# Designing an antibody Fv against a RelE/ParE family toxin

The binder covers a patch of helix, strands and loops on a type II toxin-antitoxin system RelE/ParE family toxin from Candidatus Aeolococcaceae. All structures and binding outcomes here are computed, not measured in a laboratory.

Target: MRLLWSERALVDLGRAAEWSISQAEAVVNAMTWMAETGFSLGRHVAGAEDLYWPAPPLGVFYRVESETMHVLRVIDVRRRREPW

Starting design: VH: EVQLQESGPGLVKPSQSLSLTCTVTGYSITGEAEWNWLRQLPGNKLEWMGYILSDGSAYYNPSLKRRISITRDTSKNQFFLQLNSVTTEDTATYYCARFNHINPEEGSYWGQGTSVTVSS VL: DIQMTQTTSSLSASLGDRVTISCRASQDIFNLLNWYQQKPDGTVKLLIYYASTLQSGVPSRFSGSGSGTDYSLTISNLDQDDIATYFCQQDVGEPQTFGGGTKLEIK

In silico complex, binder last:
Amino acid sequence: MRLLWSERALVDLGRAAEWSISQAEAVVNAMTWMAETGFSLGRHVAGAEDLYWPAPPLGVFYRVESETMHVLRVIDVRRRREPW
Amino acid sequence: EVQLQESGPGLVKPSQSLSLTCTVTGYSITGEAEWNWLRQLPGNKLEWMGYILSDGSAYYNPSLKRRISITRDTSKNQFFLQLNSVTTEDTATYYCARFNHINPEEGSYWGQGTSVTVSS
Amino acid sequence: DIQMTQTTSSLSASLGDRVTISCRASQDIFNLLNWYQQKPDGTVKLLIYYASTLQSGVPSRFSGSGSGTDYSLTISNLDQDDIATYFCQQDVGEPQTFGGGTKLEIK
Repeated sequence: MRLLWSERALVDLGRAAEWSISQAEAVVNAMTWMAETGFSLGRHVAGAEDLYWPAPPLGVFYRVESETMHVLRVIDVRRRREPW
Repeated sequence: EVQLQESGPGLVKPSQSLSLTCTVTGYSITGEAEWNWLRQLPGNKLEWMGYILSDGSAYYNPSLKRRISITRDTSKNQFFLQLNSVTTEDTATYYCARFNHINPEEGSYWGQGTSVTVSS
Repeated sequence: DIQMTQTTSSLSASLGDRVTISCRASQDIFNLLNWYQQKPDGTVKLLIYYASTLQSGVPSRFSGSGSGTDYSLTISNLDQDDIATYFCQQDVGEPQTFGGGTKLEIK
């Protein structure tokens, strides 16, 4: 599969790298591995097409369409509070 | 305190449908979480059956194929299991559970379980 | 599907002992592993998530370790309240799958 990063995901990744280069690298390595092997290991968490991969303390939101893995967001799940 | 309670008939005849209700208190089922059905088969075999998400999308274990349906009623804060064409191999204790895969520190909440026997 | 194997189905130990329960995955699960305690009355409780992170309210005598395909749960200073069946669960993708359980008895 091809691996594409949205503009927002690249900004997210850059923010993660500011406090931990190693955590940002872990995200990139995991998504690259899934794309190269063709194994999407994420789980549905919202919407019909959104998948989530935990890379604690980060979480990765992505979709798979037409042999392309689209990374949508890379968030610090410790800062994702009060969902409701 | 999030609490989950299973209810439904404890005895179902083969070829019929199994229908169970999970009643949730202390948290809205429209909140971000995964609302699961699981079962424990004889021999301590725990099996994840499926979940329904906060937006109403449902996802199922492929082993249950087209036999399973998970739905909800947000006005009653309930979600439901329907398992069609049951056999004696569907005899199990059934659990509903709230998981949060994104924020697992919120905990894992299980109902107390309900025993269902499939027998003529 | 990812198979989870707990080769020890039952374990007998004495109060105050330290026991280790093993769990093996059929592939790398990237530390996305949960440990559950099922009491004899059927009540299920999450002990550990992310292989080694202790759930709030769980006594510190429970600990988890491992990586890749090999994981373990250690219970120190065994207490009568620890009589239960312990399950590992991979939390990687769909379907989530469980080990066969290890029943702990205190003699």

Binder residues carry H: (heavy chain) or L: (light chain), and target residues have no prefix. Numbering runs sequentially along each chain. Each variant is built on, and compared with, the best design so far.

## H:L53F+L:D91S

Problem: H:L53 rests against H44 and V45, and L:D91 forms a salt bridge with R43. Would you keep H:L53F+L:D91S or drop it?

Solution: Drop it; predicted binding suffers. The phenylalanine adds A46, but the serine only grazes R43, and H:I102 and H:N103 lose V77. Those losses may outweigh the gain.

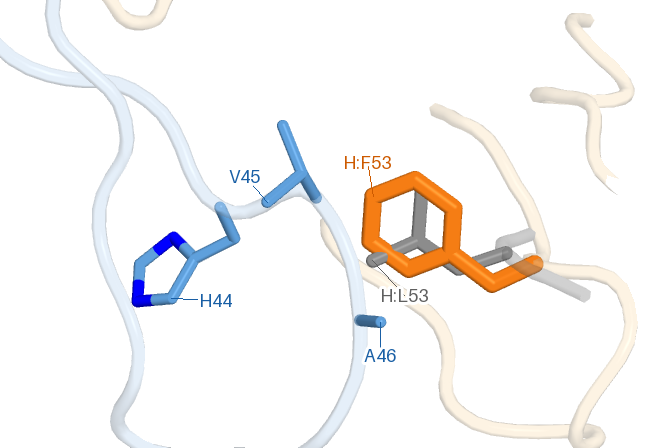
H:L53F beside H44, V45 and A46, with the old side chain gray, the new one orange and target residues blue. Dashes in these pictures mark polar contacts in a single prediction; the discussion ignores those that don't recur across predictions.

## H:H101V+H:N103H+L:D28N+L:L32N

Problem: H:H101 touches R43, Y52 and P54, and H:N103 hydrogen-bonds to V77's backbone. L:D28 has no steady partner, while L:L32 meets W53 and P54. Would H:H101V+H:N103H+L:D28N+L:L32N be considered affinity-maturing?

Solution: Yes, it matures predicted affinity and is carried forward. H:V101 keeps R43 and Y52, H:H103 leans on V77, and both asparagines merely brush the target. L:F30 gains A30 and L:D91 a backbone hydrogen bond to R43, perhaps offsetting H:I102's loss of F61 and R80.

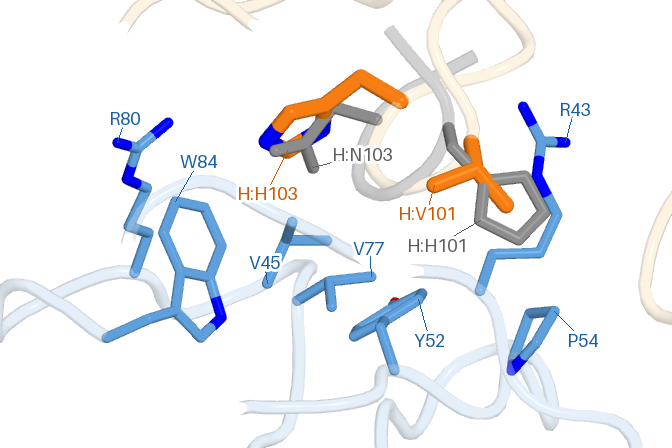
H:H101V+H:N103H near R43, Y52, P54 and V77.

## L:Q27V+L:Q96L

Problem: L:Q27 contacts F39, and L:Q96 contacts R43. Would you expect L:Q27V+L:Q96L to help the binder engage?

Solution: Yes, it is predicted to help, and becomes the best design so far. Both positions keep their partners, and L:E94 gains R43. Nonpolar side chains may better suit F39's ring and R43's hydrocarbon stem.

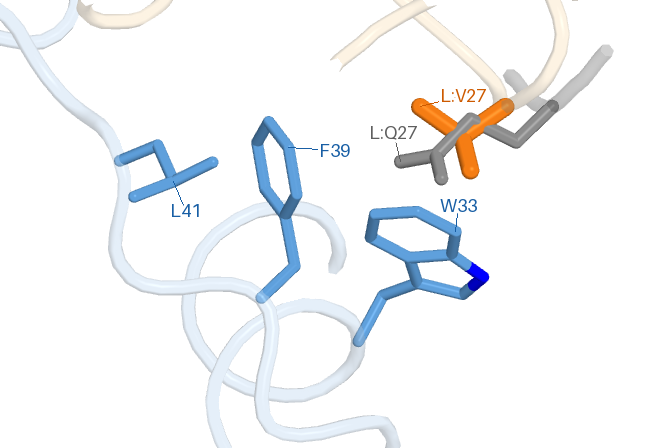
L:Q27V beside W33, F39 and L41.

## H:E32D+H:L53M+L:N28P+L:F30Y

Problem: H:E32 forms a salt bridge with R81, and H:L53 touches H44 and V45. L:N28 meets W33, while L:F30 lies against A30, W33 and W53. Is H:E32D+H:L53M+L:N28P+L:F30Y affinity-enhancing, affinity-reducing or affinity-neutral?

Solution: Strongly affinity-reducing, as modelled. Methionine and proline retain the old partners, but the shorter aspartate loses R81 and tyrosine trades W33 for L41. Either loss could contribute.

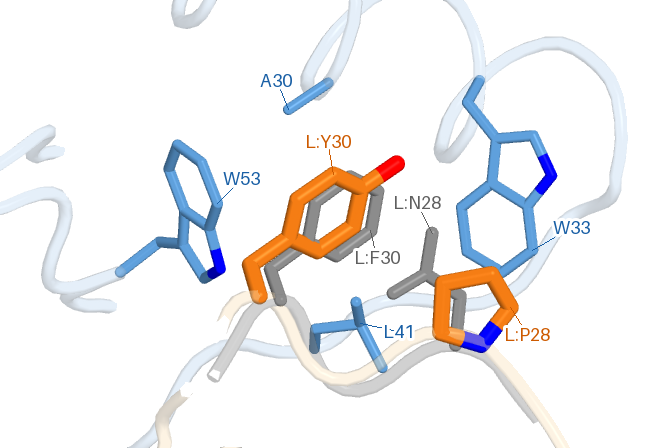
L:F30Y+L:N28P near A30, W33, L41 and W53.

## H:E34D+H:Y51H

Problem: H:E34 forms a salt bridge with R43, and H:Y51 hydrogen-bonds to H44's backbone. Would you keep H:E34D+H:Y51H or drop it?

Solution: Either way; predicted binding hardly shifts, so the best design so far stands. Aspartate preserves the salt bridge. Hydrogen bonds to H44 and A48 disappear, possibly balanced by a new one between the L:V92 and G42 backbones.

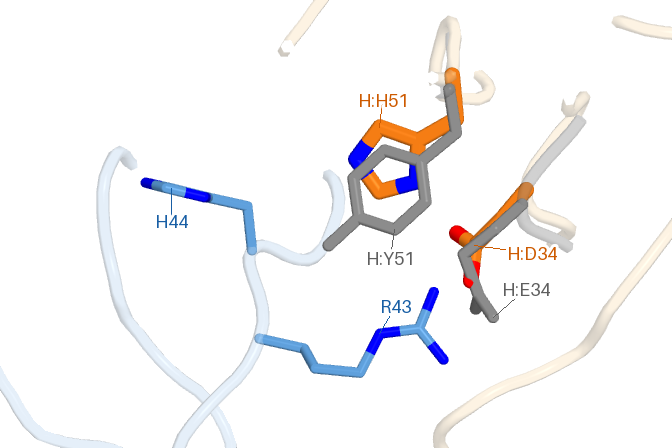
H:E34D+H:Y51H beside R43 and H44.

## H:Y51N+H:D55W+H:S57G+H:Y59F

Problem: H:Y51, H:D55 and H:Y59 hydrogen-bond to the backbones of H44, G47 and A48 respectively. H:S57 makes no lasting contact. Would H:Y51N+H:D55W+H:S57G+H:Y59F mature affinity?

Solution: No, it sharply erodes computed affinity. Tryptophan touches A48 and phenylalanine H44, but those hydrogen bonds all vanish. This loop's exposed backbone probably needs some polar partners.

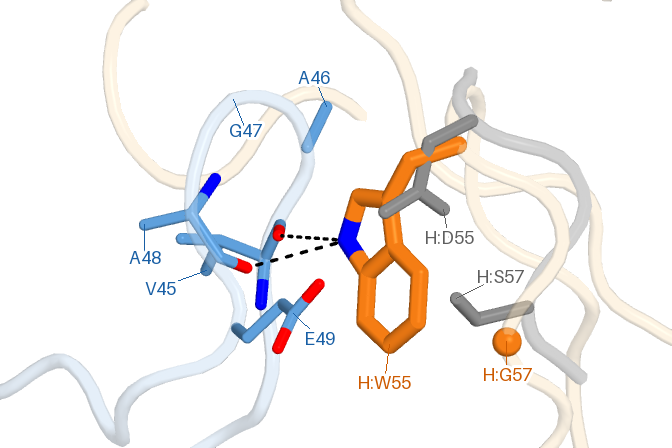
H:D55W+H:S57G near A46, G47 and A48.

## H:L53F+H:V101H+H:I102L+L:D91S

Problem: H:L53 meets H44 and V45; H:V101 meets R43 and Y52; H:I102 spans V45, Y52 and V77. L:D91's backbone bonds to R43. Should H:L53F+H:V101H+H:I102L+L:D91S help engagement?

Solution: No, it is predicted to hinder engagement greatly. Phenylalanine adds A46, histidine adds P54 and a hydrogen bond to R43, and serine keeps the backbone bond. Leucine, however, retains only Y52, suggesting that isoleucine's branching fits better.

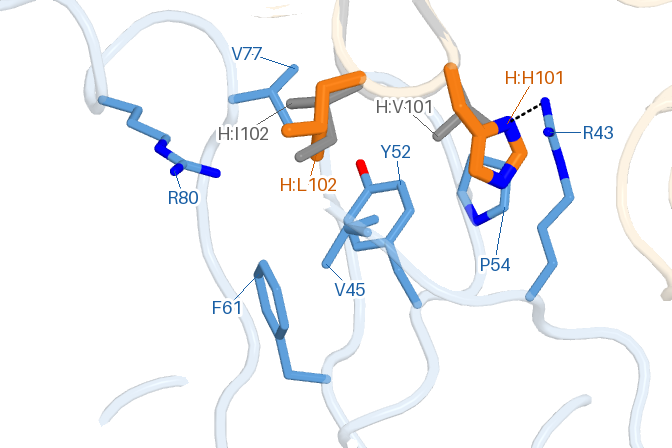
H:V101H+H:I102L among R43, V45, Y52 and V77.

## H:Y51L+H:D55R+L:F30V+L:N32R

Problem: H:Y51 and H:D55 bond to the H44 and G47 backbones. L:F30 contacts A30, W33 and W53, while L:N32 skims W53 and P54. How would you categorise H:Y51L+H:D55R+L:F30V+L:N32R?

Solution: Strongly affinity-reducing in the prediction. The binder cannot be placed reliably, so no contacts can explain the result.

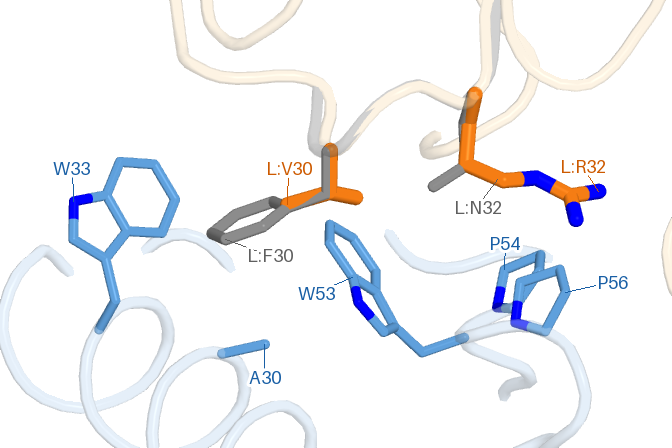
L:F30V+L:N32R laid onto the earlier design's pose, near W33, W53 and P54.

## H:A33G+L:D91S

Problem: H:A33 has no regular target partner, and L:D91 bonds to R43 through its backbone. Would you keep H:A33G+L:D91S or drop it?

Solution: Either way; modelled binding stays about level, and the variant is not adopted. H:Y59 loses its bond to A48, but serine maintains the one to R43, so L:D91's charge appears dispensable here.

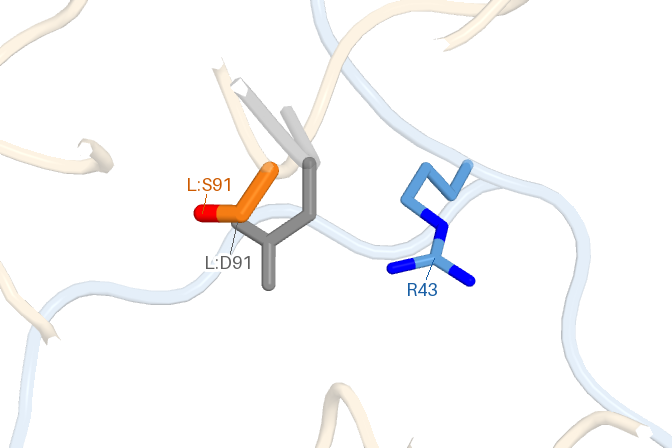
L:D91S beside R43.

## H:V101Y+H:I102F

Problem: H:V101 touches R43 and Y52, and H:I102 touches V45, Y52 and V77. Would H:V101Y+H:I102F count as affinity-maturing?

Solution: No, it erodes predicted affinity. Tyrosine adds P54, and phenylalanine exchanges V77 for R80. Elsewhere H:Y59 loses A48 and L:F30 loses W33, so the larger rings may nudge the binder out of position.

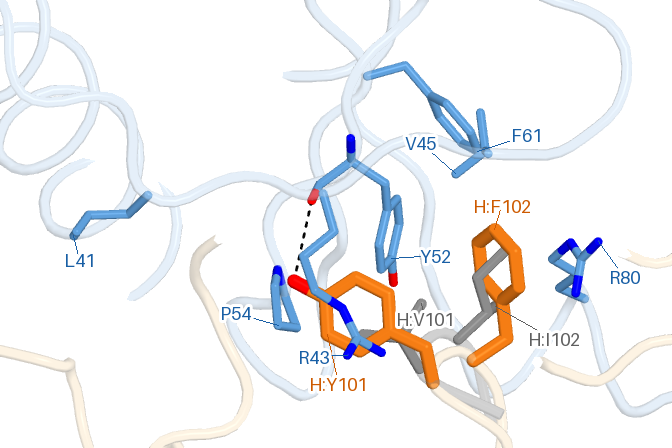
H:V101Y+H:I102F among V45, Y52, P54 and R80.

## H:S54I+L:N28P

Problem: H:S54 grazes A46, and L:N28 rests on W33. Would you expect H:S54I+L:N28P to help engagement?

Solution: Yes, it is predicted to help, and is carried forward. Isoleucine settles against A46, and proline keeps W33. H:L53 gains A46, H:V101 gains P54 and L:I2 gains L41, although H:Y59 loses A48. Broader nonpolar contact and a stiffer light-chain loop may both contribute.

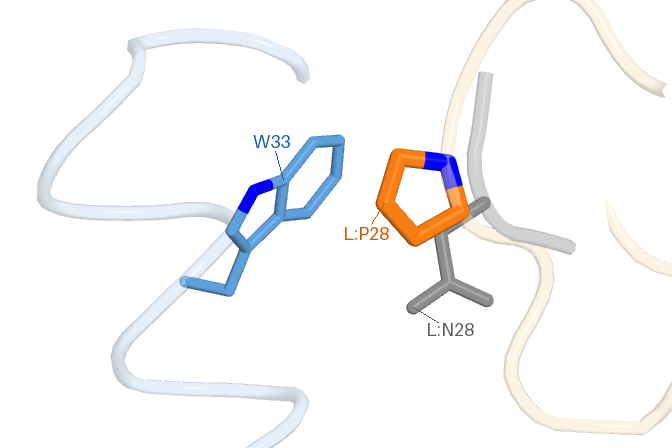
L:N28P beside W33.

## H:L53I+L:P28G

Problem: H:L53 lies along H44, V45 and A46, and L:P28 sits against W33. Is H:L53I+L:P28G affinity-enhancing, affinity-reducing or affinity-neutral?

Solution: Strongly affinity-reducing, as computed. Isoleucine trades A46 for G47, and glycine leaves W33, just skimming L41. Despite gains elsewhere, H:D55 loses its G47 bond and H:I102 loses V77. Altered branching and a looser loop are plausible causes.

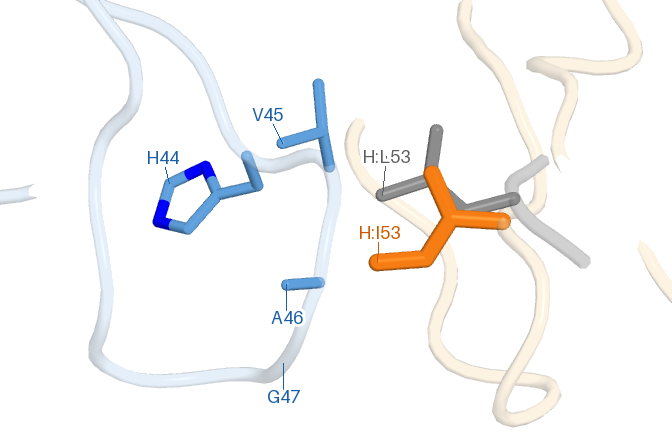
H:L53I along H44, V45, A46 and G47.

## L:D91G+L:G93T

Problem: L:D91's backbone bonds to R43, while L:G93 scarcely reaches G42 and R43. Would you keep L:D91G+L:G93T or drop it?

Solution: Keep it; predicted binding improves, making this the best design so far. Glycine only brushes R43, but threonine nestles against L41 and hydrogen-bonds to its backbone, and L:F30 gains N29 and L41. These gains probably outweigh losses that include H:Y51's bond to H44.

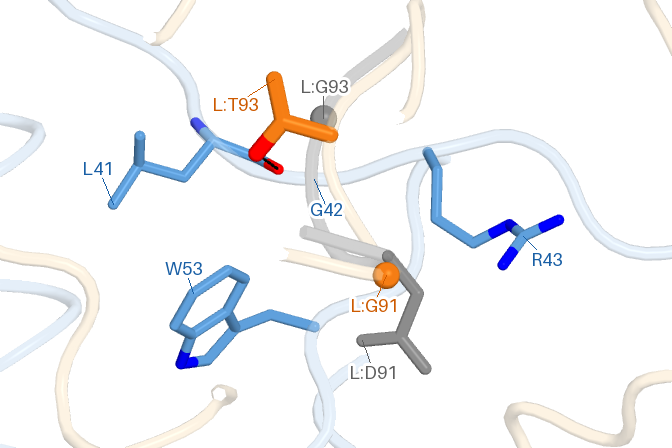
L:D91G+L:G93T near L41, G42 and R43.

## L:F30D+L:N32W

Problem: L:F30 sits among N29, A30, W33, L41 and W53. L:N32 now touches W53 and bonds to P54's backbone. Would L:F30D+L:N32W mature affinity?

Solution: No, it severely erodes modelled affinity. Aspartate hardly reaches W53, and tryptophan meets P54 and P56 without the hydrogen bond. A small charged group likely suits this largely nonpolar patch poorly.

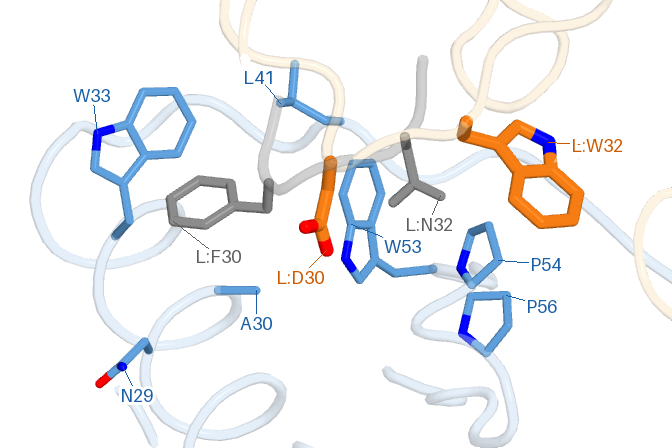
L:F30D+L:N32W among W33, L41, W53, P54 and P56.

## H:Y51M+L:Y50F

Problem: H:Y51 now hydrogen-bonds to R43. L:Y50 bonds to Q23 and covers A55 and P56. Should H:Y51M+L:Y50F help engagement?

Solution: No, it is expected to hinder engagement. Methionine merely grazes H44, and phenylalanine keeps only P56. Removing both hydroxyls, and with them their hydrogen bonds, is a likely reason.

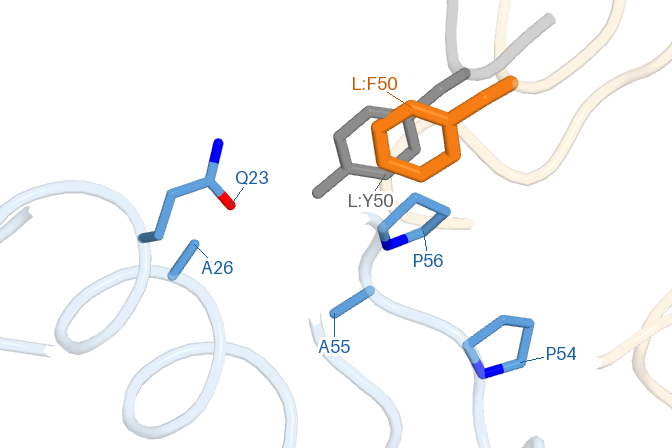
L:Y50F near Q23, A55 and P56.

## What this target wants from a binder

The best design overall carries H:S54I+H:H101V+H:N103H and L:Q27V+L:D28P+L:L32N+L:D91G+L:G93T+L:Q96L. It is predicted to bind far better than the start, with a confidently modelled interface.

Final design: VH: EVQLQESGPGLVKPSQSLSLTCTVTGYSITGEAEWNWLRQLPGNKLEWMGYILIDGSAYYNPSLKRRISITRDTSKNQFFLQLNSVTTEDTATYYCARFNVIHPEEGSYWGQGTSVTVSS VL: DIQMTQTTSSLSASLGDRVTISCRASVPIFNNLNWYQQKPDGTVKLLIYYASTLQSGVPSRFSGSGSGTDYSLTISNLDQDDIATYFCQQGVTEPLTFGGGTKLEIK

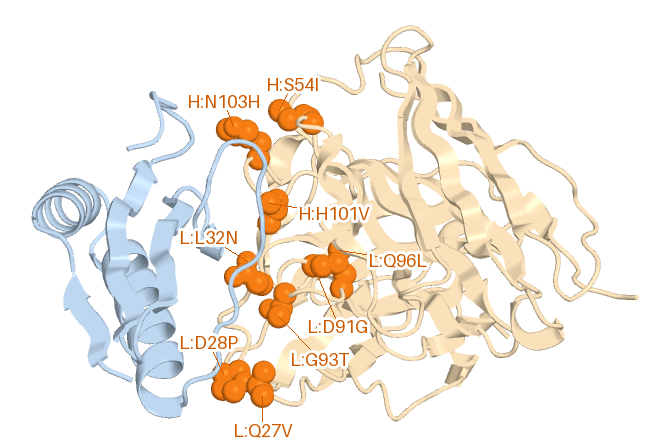
The final complex, with the target pale blue, the binder pale orange and side chains that differ from the start as orange spheres.

Because replacements always come in groups, preferences at single positions are inferences. The predictions favor nonpolar cover for W33, F39, L41 and W53, supplied by L:V27, L:P28 and L:F30. They also favor aliphatic heavy-chain residues, with H:L53 and H:I54 beside A46, H:V101 against Y52, and H:I102 spanning Y52 and V77.

Around these, they favor well-placed polar groups: an acid at H:34 for R43, L:N32, L:T93 and L:E94 for the backbones of P54, L41 and H44, and tyrosines at L:50 and H:51 for Q23 and R43.

The predictions argue against replacing L:F30, H:L53 or H:I102, since every variant that does so fares worse. They also discourage bulky residues at H:55 and L:32, and stripping away hydrogen bonds without supplying new ones.